# A nanobody interface with human SUSD2

The target is a segment of human Sushi domain-containing protein 2 (SUSD2): RLASAFGDPHFVTFDGTNFTFNGRGEYVLLEAALTDLRVQARAQPGTMSNGTETRGTGLTAVAVQEGNSDVVEVRLANRTGGLEVLLNQEVLSFTEQSWMDLKGMFLSVAAGDRVSIMLASGAGLEVSVQGPFLSVSVLLPEKFLTHTHGLLGTLNNDPTDDFTLHSGRVLPPGTSPQELFLFGANWTVHNASSL

The starting binder is a 124-residue nanobody: EVQLVESGGGLVQPGGSLRLSCAASGFTFSSYTMSWVRQAPGKGLEWIGRIYSGGSTSYNPSLKSLVTISRDNSKNTLYLQMNSLRAEDTATYYCARGRWTFTSGTLEYTFDYWGQGTTVTVSS

Modelled complex:
Amino acid sequence: RLASAFGDPHFVTFDGTNFTFNGRGEYVLLEAALTDLRVQARAQPGTMSNGTETRGTGLTAVAVQEGNSDVVEVRLANRTGGLEVLLNQEVLSFTEQSWMDLKGMFLSVAAGDRVSIMLASGAGLEVSVQGPFLSVSVLLPEKFLTHTHGLLGTLNNDPTDDFTLHSGRVLPPGTSPQELFLFGANWTVHNASSL
Amino acid sequence: EVQLVESGGGLVQPGGSLRLSCAASGFTFSSYTMSWVRQAPGKGLEWIGRIYSGGSTSYNPSLKSLVTISRDNSKNTLYLQMNSLRAEDTATYYCARGRWTFTSGTLEYTFDYWGQGTTVTVSS
């Protein structure tokens, strides 16, 4: 099953719910206890060509860990465009070979602007550049059914509970923009993240 | 041509230490997972551990206190440090190249190339 986040930022949940959450900070896209999978993203204003910030935000970095795997961050490259892949704050190089084995995951890059991550569980991420921001897609095997939480929603073939807060409370379909912001803010990463 | 050449084996006293090396050539060493495996006389293969391209390691739990695996990507060399050696650590020690492969919806670790081995004998 596929979920995505892109643009300013627009989210499509695993069950197909669409929403926009224009937050600023770090957020939980996905948590799945089945494999201890965690995906987090940073949302920031973009920089326009005249040097000023955009009014909206978009994703500029995403980080992933599953169980005791290596922790990988993919972020926008600052001044050159494209994407950087980091392990322990060190930028990895794919100039000699376009792929790399890490603990619990397999990385590959295409043309410096698309990064694919395959996790030991069979979960996958694809990260690419979209304008001043990044786009992320998450693919989950069927074994994750009923096991997901976060901004990308619950994977249970029922889109009506995709706006489930950390507490378990469910916001109804047709939720106002202010209530959607409550949902987004509810999934804020509060612990220090080394993104 | 992929080549893996182990060295550093020999005779060592019980309680001693030894560092084995594996020189790699013919491939992009820094991108691959590398492993150590041993075979005691008359016994099957025993996996010691592996080191991933990022430097993280996984060890056979029964050997974890005995061994440390490291790599130097600038020298294309894999290392095995062994401490507090015992007679039962007498074996031929092999380095092996592997990688994660995607099979049936999951990643599996597989070996595709092996070295010739270096023999370690622990005796008084």
């Amino acid at each position: 099953r596929l979920a995505s986040a892109f643009g300013d930022p627009h989210f499509v949940t695993f069950d197909g719910t669409n929403f926009t959450f224009n937050g600023r900070g770090e957020y939980v896209l996905l948590e799945a206890a089945l494999t201890d999978l965690r995906v987090q993203a940073r949302a920031q204003p973009g920089t326009m060509s005249n040097g000023t910030e955009t009014r909206g935000t978009g994703l500029t970095a995403v980080a992933v860990q599953e169980g005791n795997s290596d922790v990988v961050e993919v972020r926008l490259a600052n001044r050159t465009g494209g994407l950087e892949v980091l392990l322990n704050q060190e930028v990895l190089s794919f100039t000699e070979q376009s792929w790399m084995d890490l603990k619990g995951m397999f990385l590959s890059v295409a043309a410096g602007d698309r990064v694919s991550i395959m996790l030991a569980s069979g979960a996958g991420l694809e990260v690419s550049v979209q304008g001043p921001f990044l786009s992320v897609s998450v693919l989950l095997p069927e074994k994750f059914l009923t096991h997901t939480h976060g901004l990308l929603g619950t994977l249970n073939n029922d889109p009506t509970d995709d706006f489930t807060l950390h507490s378990g409370r469910v916001l109804p379909p047709g939720t106002s923009p202010q209530e959607l912001f409550l949902f987004g803010a509810n999934w804020t990463v509060h612990n220090a993240s080394s993104l | 041509e992929v080549q893996l050449v182990e060295s550093g084996g020999g005779l060592v006293q019980p309680g001693g230490s030894l560092r084995l090396s594996c020189a790699a050539s013919g491939f992009t060493f820094s991108s691959y997972t590398m492993s150590w495996v041993r075979q005691a006389p008359g016994k099957g293969l025993e996996w010691i551990g592996r080191i991933y391209s990022g430097g993280s390691t996984s060890y056979n739990p029964s050997l974890k206190s005995l061994v440390t695996i490291s790599r130097d990507n600038s020298k294309n060399t894999l290392y095995l440090q062994m401490n507090s050696l015992r007679a039962e650590d007498t074996a031929t020690y092999y380095c092996a190249r592997g990688r994660w492969t995607f099979t049936s919806g999951t990643l599996e670790y597989t070996f595709d190339y092996w070295g010739q081995g270096t023999t370690v004998t622990v005796s008084s």

The site centres on the strands and loops of target residues Glu96 to Phe106 and Met118 to Gly122, which mix hydrophobic and charged side chains. Target Asp70, Leu87, Asn88 and Lys143 complete it. Numbering is sequential along each chain and follows no antibody scheme; residues belong to the binder unless identified as the target's. All structures and binding effects here are computed, and none of these binders has been made or tested.

## The CDRs and their bases

The first candidate combines Y52W in CDR2 with R99Y in CDR3. The starting design cannot be placed reliably on the target, so neither original residue has assignable contacts. In the prediction, the double mutant looks just as poor as the start. Its placement is equally uncertain, leaving no contacts to interpret, and both edits are dropped.

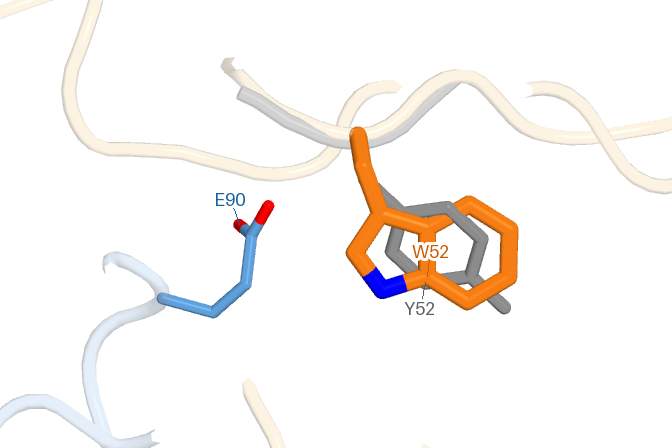
Y52W near target Glu90, with the old binder laid onto the new pose, the old side chain in gray, the new one in orange and the target residue in blue. In every panel, a dashed line is a polar contact in that particular model; the text counts only contacts that most of the models share.

The second candidate, also built on the start and so without earlier contacts to compare, carries T33A, R50V and R97K, one in each CDR. These edits greatly improve predicted affinity, and the candidate becomes the best design so far. The backbone of Ala33 hydrogen-bonds to target Asp101, while Val50 and Lys97 make no persistent contact. A smaller side chain at 33 may let the backbone approach the aspartate, although no single edit can take the credit.

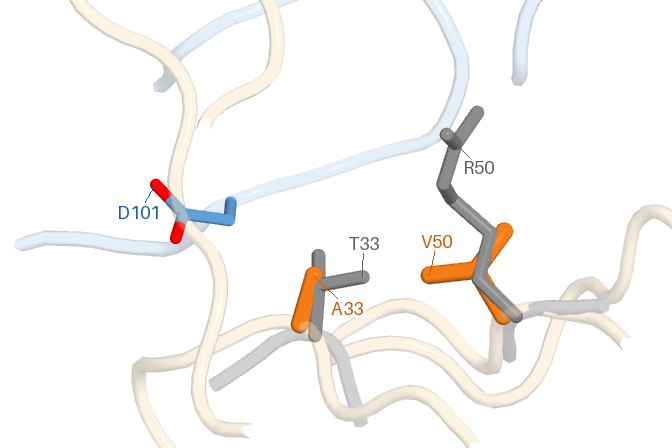
T33A and R50V, shown with target Asp101.

The next candidate restores arginine with V50R and adds S104G and G105S in CDR3. Val50 and Ser104 have no stable target partner, and Gly105 only grazes target Ser121 and Gly122. The model suggests that the combination enhances recognition, and all three edits are carried forward. Arg50 and Gly104 likewise lack stable partners, Ser105 adds just a glancing contact with target Pro141, and Leu107 loses its packing against target Met105. These contacts do not explain the gain.

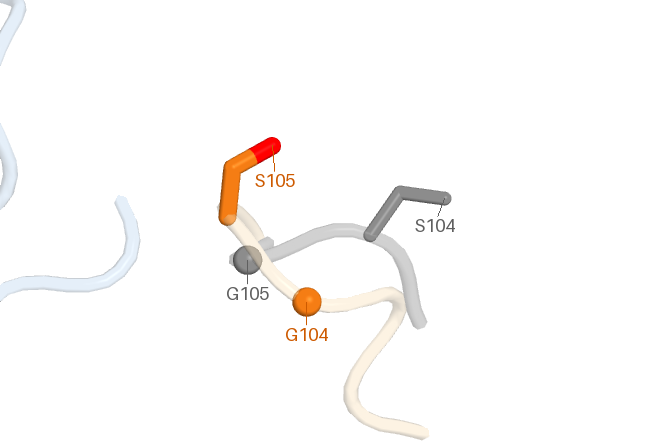
G105S and S104G, with no target residue close enough to be drawn.

The fourth candidate introduces T28K, S30R and S35T in CDR1 and reverses the CDR3 swap with G104S and S105G. Beforehand, Thr28 brushes target Glu96, Ser30 hydrogen-bonds to target Gln97, and the other three contact little or nothing. As far as predicted binding goes, the set is beneficial, and all five edits are kept. Arg30 lies against target Glu96 and Gln97 and forms a salt bridge with the glutamate. Lys28, Thr35 and Ser104 hold no lasting contact, while Gly105 retains the light ones at its position. Arginine's reach and positive charge offer a plausible explanation, though S30R is not tested alone.

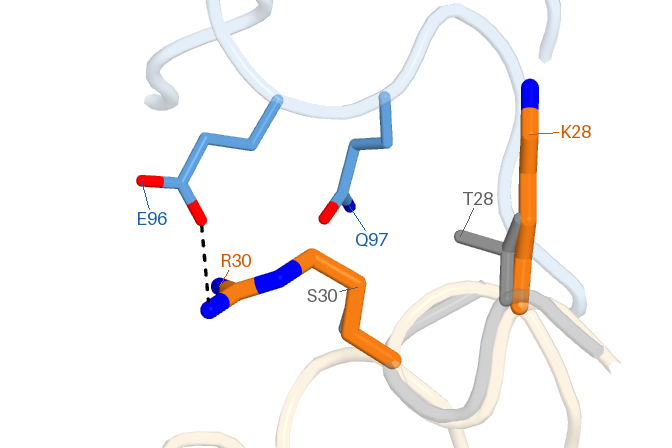
S30R and T28K, shown with target Glu96 and Gln97.

## The aromatic residues of CDR3

The fifth candidate carries W100Y, F102W and T103V. Trp100 rests against target Asp101 and Gly104 and hydrogen-bonds to the target backbone at Leu102 and Met105. Phe102 sits on target Met118, and Thr103 has no regular partner. The triple mutant looks much the same in predicted binding and is not kept.

Tyr100 contacts target Asp101, Met105 and Phe106 and bonds to the target backbone at Leu102 and Gly104. Trp102 additionally reaches target Gly122, while Val103 stays unengaged. Ala33 regains its hydrogen bond to target Asp101, which had lapsed, and Tyr109 also bonds there, but Thr106 loses its packing on target Ser121. The gains and losses may offset each other.

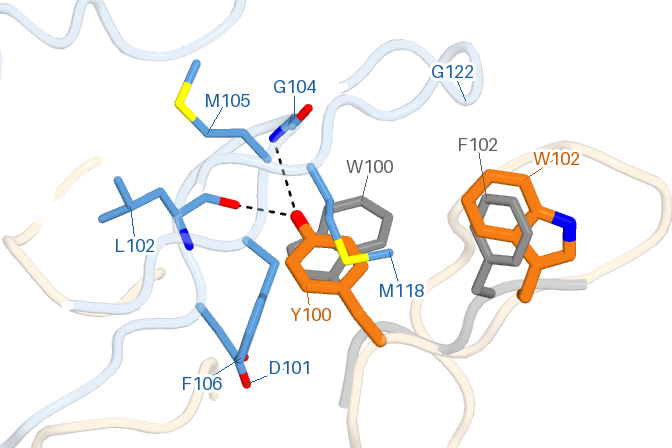
W100Y and F102W among target Asp101, Leu102, Gly104, Met105, Phe106, Met118 and Gly122.

The sixth candidate makes F102W alone, enlarging the ring that sits on target Met118. This edit leaves predicted affinity about as it is and is set aside. Trp102 adds target Gly122 and Trp100 settles against target Met105, but packing is lost between Tyr52 and target Asp101 and between Thr106 and target Ser121. Phenylalanine seems to supply enough hydrophobic surface already.

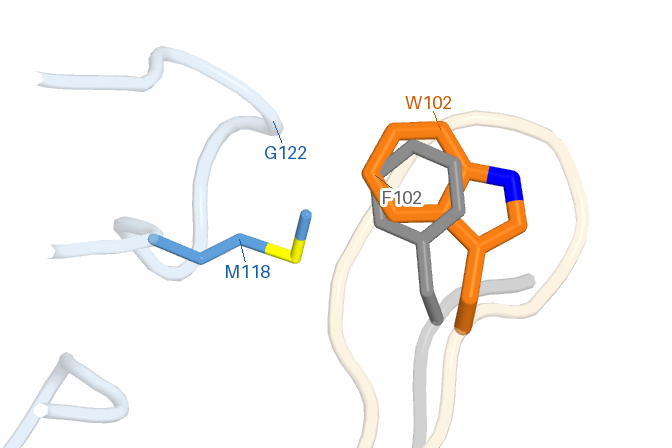
F102W beside target Met118 and Gly122.

The seventh candidate joins W100Y and F102W to T35S. The old rings engage the target around Asp101 and Met118 as before, and Thr35 has no consistent contact. Modelling suggests that the edits hardly affect recognition, so the best design so far stands. The new rings contact the same residues as in the fifth candidate, with the same changes elsewhere, and Leu107 also gains target Phe106. Ser35 finds no partner. Again, the added contacts do not appear to yield a net benefit.

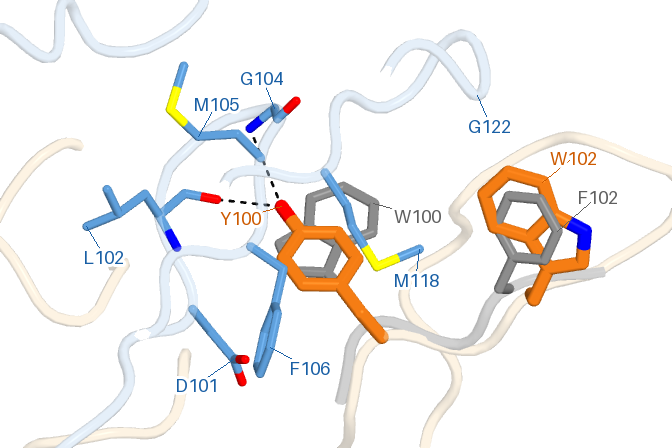
W100Y and F102W, shown with target residues including Asp101, Met105, Phe106 and Met118.

The eighth candidate pairs T35S, at that unengaged position, with Y109F, which removes the hydroxyl from a ring that skims target Asp101. For computed binding, the pair is neutral, and neither edit is retained. Phe109 skims the same aspartate and Ser35 remains unengaged, suggesting that the tyrosine hydroxyl contributes little in this background.

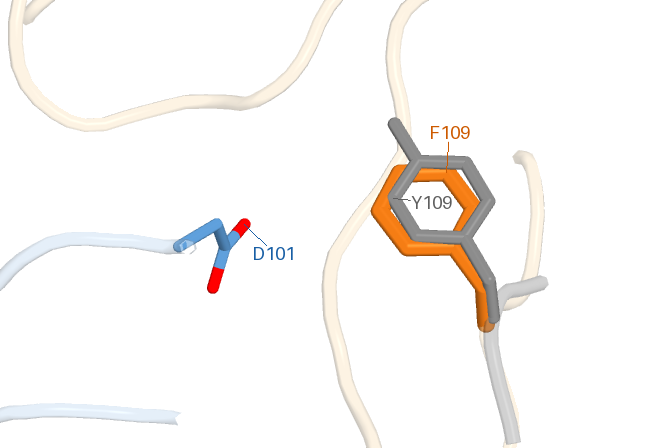
Y109F beside target Asp101.

## The loops around target Asp101

The ninth candidate combines T35S with S53T and G54S in CDR2. Unlike Thr35, Ser53 engages the target, packing against its Met100 and sharing a main-chain hydrogen bond with its Asp101. Gly54 lightly meets target Leu87, Met100 and Leu102. In the prediction, this mutant looks like a large step backward, and it is discarded.

Thr53 keeps the main-chain bond and adds a hydrogen bond to the same backbone, but loses the methionine contact. Ser54 bonds to target Asp70 and lies against target Leu87. At target Asp101, Ala33 gains its bond while Tyr52 loses its packing. Extra bulk may distort a closely fitted turn at a cost that new hydrogen bonds cannot repay, although the responsible edit is not isolated.

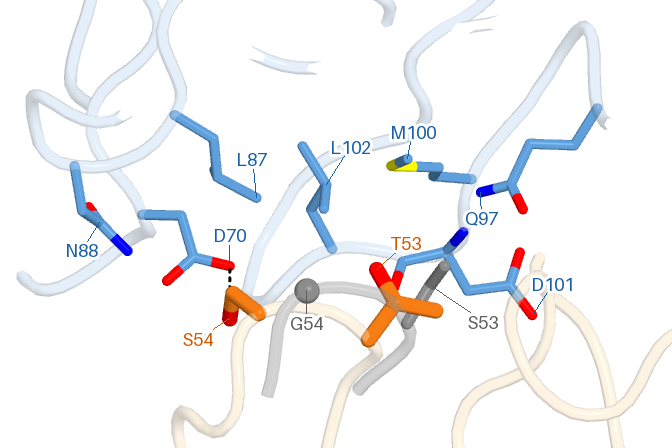
S53T and G54S among target Asp70, Leu87, Asn88, Gln97, Met100, Asp101 and Leu102.

The tenth candidate makes W100Y alone, replacing the tryptophan that rests on target Asp101 and Gly104 and bonds to the neighbouring backbone. The edit slightly improves predicted affinity and is carried forward. Tyr100 packs against target Asp101, Met105 and Phe106 and hydrogen-bonds to the target backbone at Leu102 and Gly104. Ala33 gains its bond to target Asp101, Ser53 packs against that residue, and Phe102 reaches target Gly122, while Thr106 loosens from target Ser121. The smaller, hydroxyl-bearing ring probably fits a little better, an advantage not apparent in the combinations containing F102W.

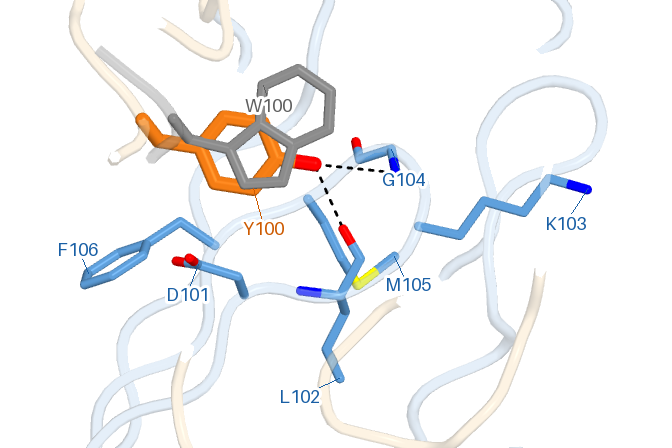
W100Y beside target Asp101 through Phe106.

The eleventh candidate, Y32H, changes a CDR1 ring that lies against target Trp99. The model suggests that recognition is essentially unaffected, and Tyr32 stays. His32 preserves the tryptophan contact and Ala33 packs against target Asp101, while Arg30, Ser53 and Phe102 lose packing with target Glu96, Asp101 and Gly122, respectively. Either flat ring seems adequate here.

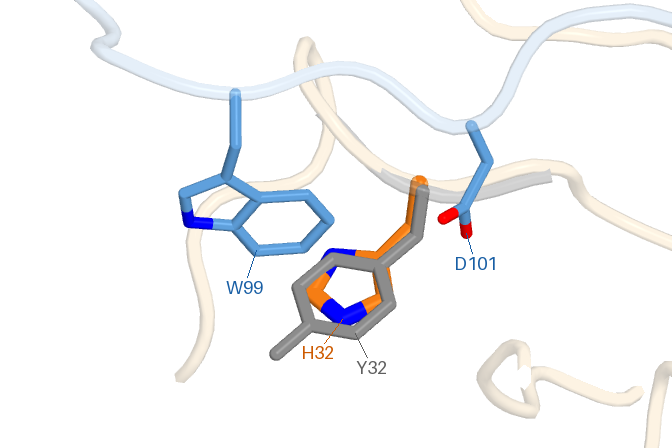
Y32H, shown with target Trp99 and Asp101.

## The surfaces near target Ala120 and Lys103

The twelfth candidate carries T35S, F102W and L107I. Thr35 remains unengaged, and Phe102 touches target Met118 and Gly122. Leu107 spans target Met105, Phe106, Met118, Leu119 and Ala120, sharing a main-chain hydrogen bond with the last. As far as predicted binding goes, the combination is detrimental, and it is dropped.

Ile107 keeps the bond but packs only against target Leu119 and Ala120. Contacts at 35 and 102 are unchanged, while Arg30 loses its packing and salt bridge. Since F102W alone was neutral and T35S appears in neutral combinations, L107I is the likeliest cause: isoleucine branches nearer the backbone and may cover this hydrophobic patch poorly.

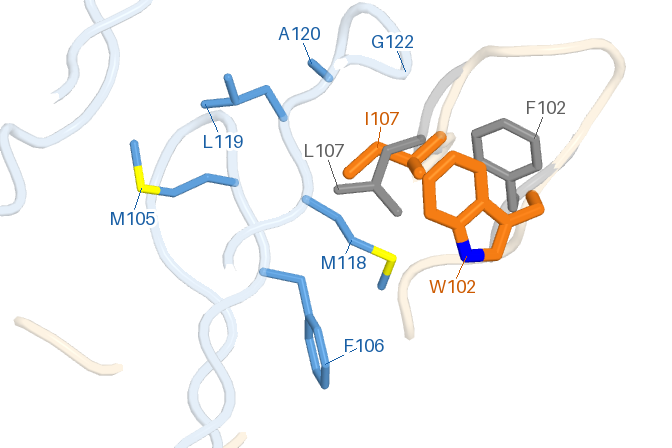
L107I and F102W among target Met105, Phe106, Met118, Leu119, Ala120 and Gly122.

The thirteenth candidate makes the same T35S and F102W edits with T106D. Thr106 has only marginal contact with target Ala120, Ser121, Gly122 and Lys143. The set slightly weakens predicted affinity and is not kept. Asp106 forms a salt bridge with target Lys143, and contacts at 35 and 102 again stay the same. The bridge may not repay the cost of stripping water from the carboxylate, though the other edits could contribute.

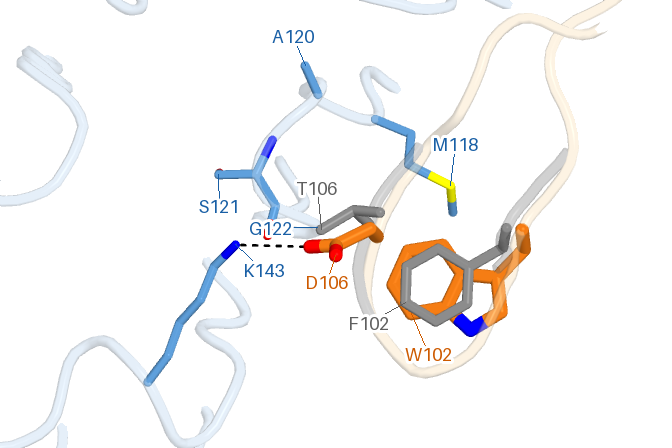
T106D and F102W among target Met118, Ala120, Ser121, Gly122 and Lys143.

The fourteenth candidate, S58E, replaces a CDR2 serine that just reaches target Lys103. Its computed binding looks about the same, so Ser58 is retained. Glu58 lies against the lysine without forming a salt bridge, and Lys28 gains contact with target Trp99. Merely bringing opposite charges close seems to offer little here.

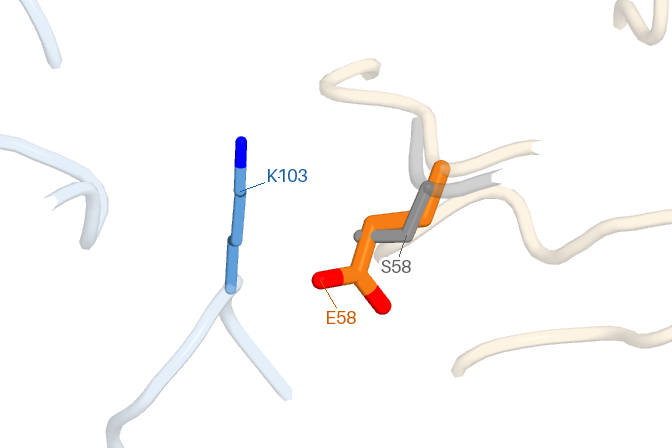
S58E beside target Lys103.

## The interface as a whole

The best design overall is the tenth candidate: EVQLVESGGGLVQPGGSLRLSCAASGFKFRSYAMTWVRQAPGKGLEWIGRIYSGGSTSYNPSLKSLVTISRDNSKNTLYLQMNSLRAEDTATYYCAKGRYTFTSGTLEYTFDYWGQGTTVTVSS

It differs from the start by T28K, S30R, T33A, S35T, R97K and W100Y. It is predicted to bind far better, and its interface is modelled with confidence.

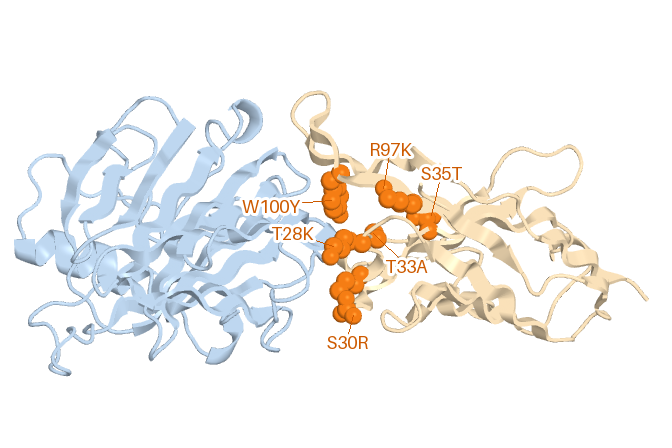
The final complex, with the target in pale blue, the binder in pale orange and side chains that differ from the start as orange spheres.

The predictions favor a binder that surrounds target Asp101, with backbone hydrogen bonds from Ser31, Ala33 and Ser53 and aromatic packing from Tyr52, Tyr100 and Tyr109. Tyr109 also hydrogen-bonds to that aspartate, so the tolerance of phenylalanine seen alongside Trp100 may not carry over. Small residues appear to suit positions 33, 53 and 54, and tyrosine is slightly preferred at 100.

Around this centre, the favored design places a long, positive side chain at 30 against target Glu96, a ring at 32 against target Trp99, and a hydrogen-bonding serine at 56 by target Asp70. The hydrophobic patch around target Met118 takes leucine at 107 and an aromatic residue at 102, where phenylalanine suffices. On the evidence of combined edits, the predictions argue against enlarging 53 and 54 together, against isoleucine at 107 and, more weakly, against aspartate at 106. They favor preserving close packing over adding polar contacts at its expense.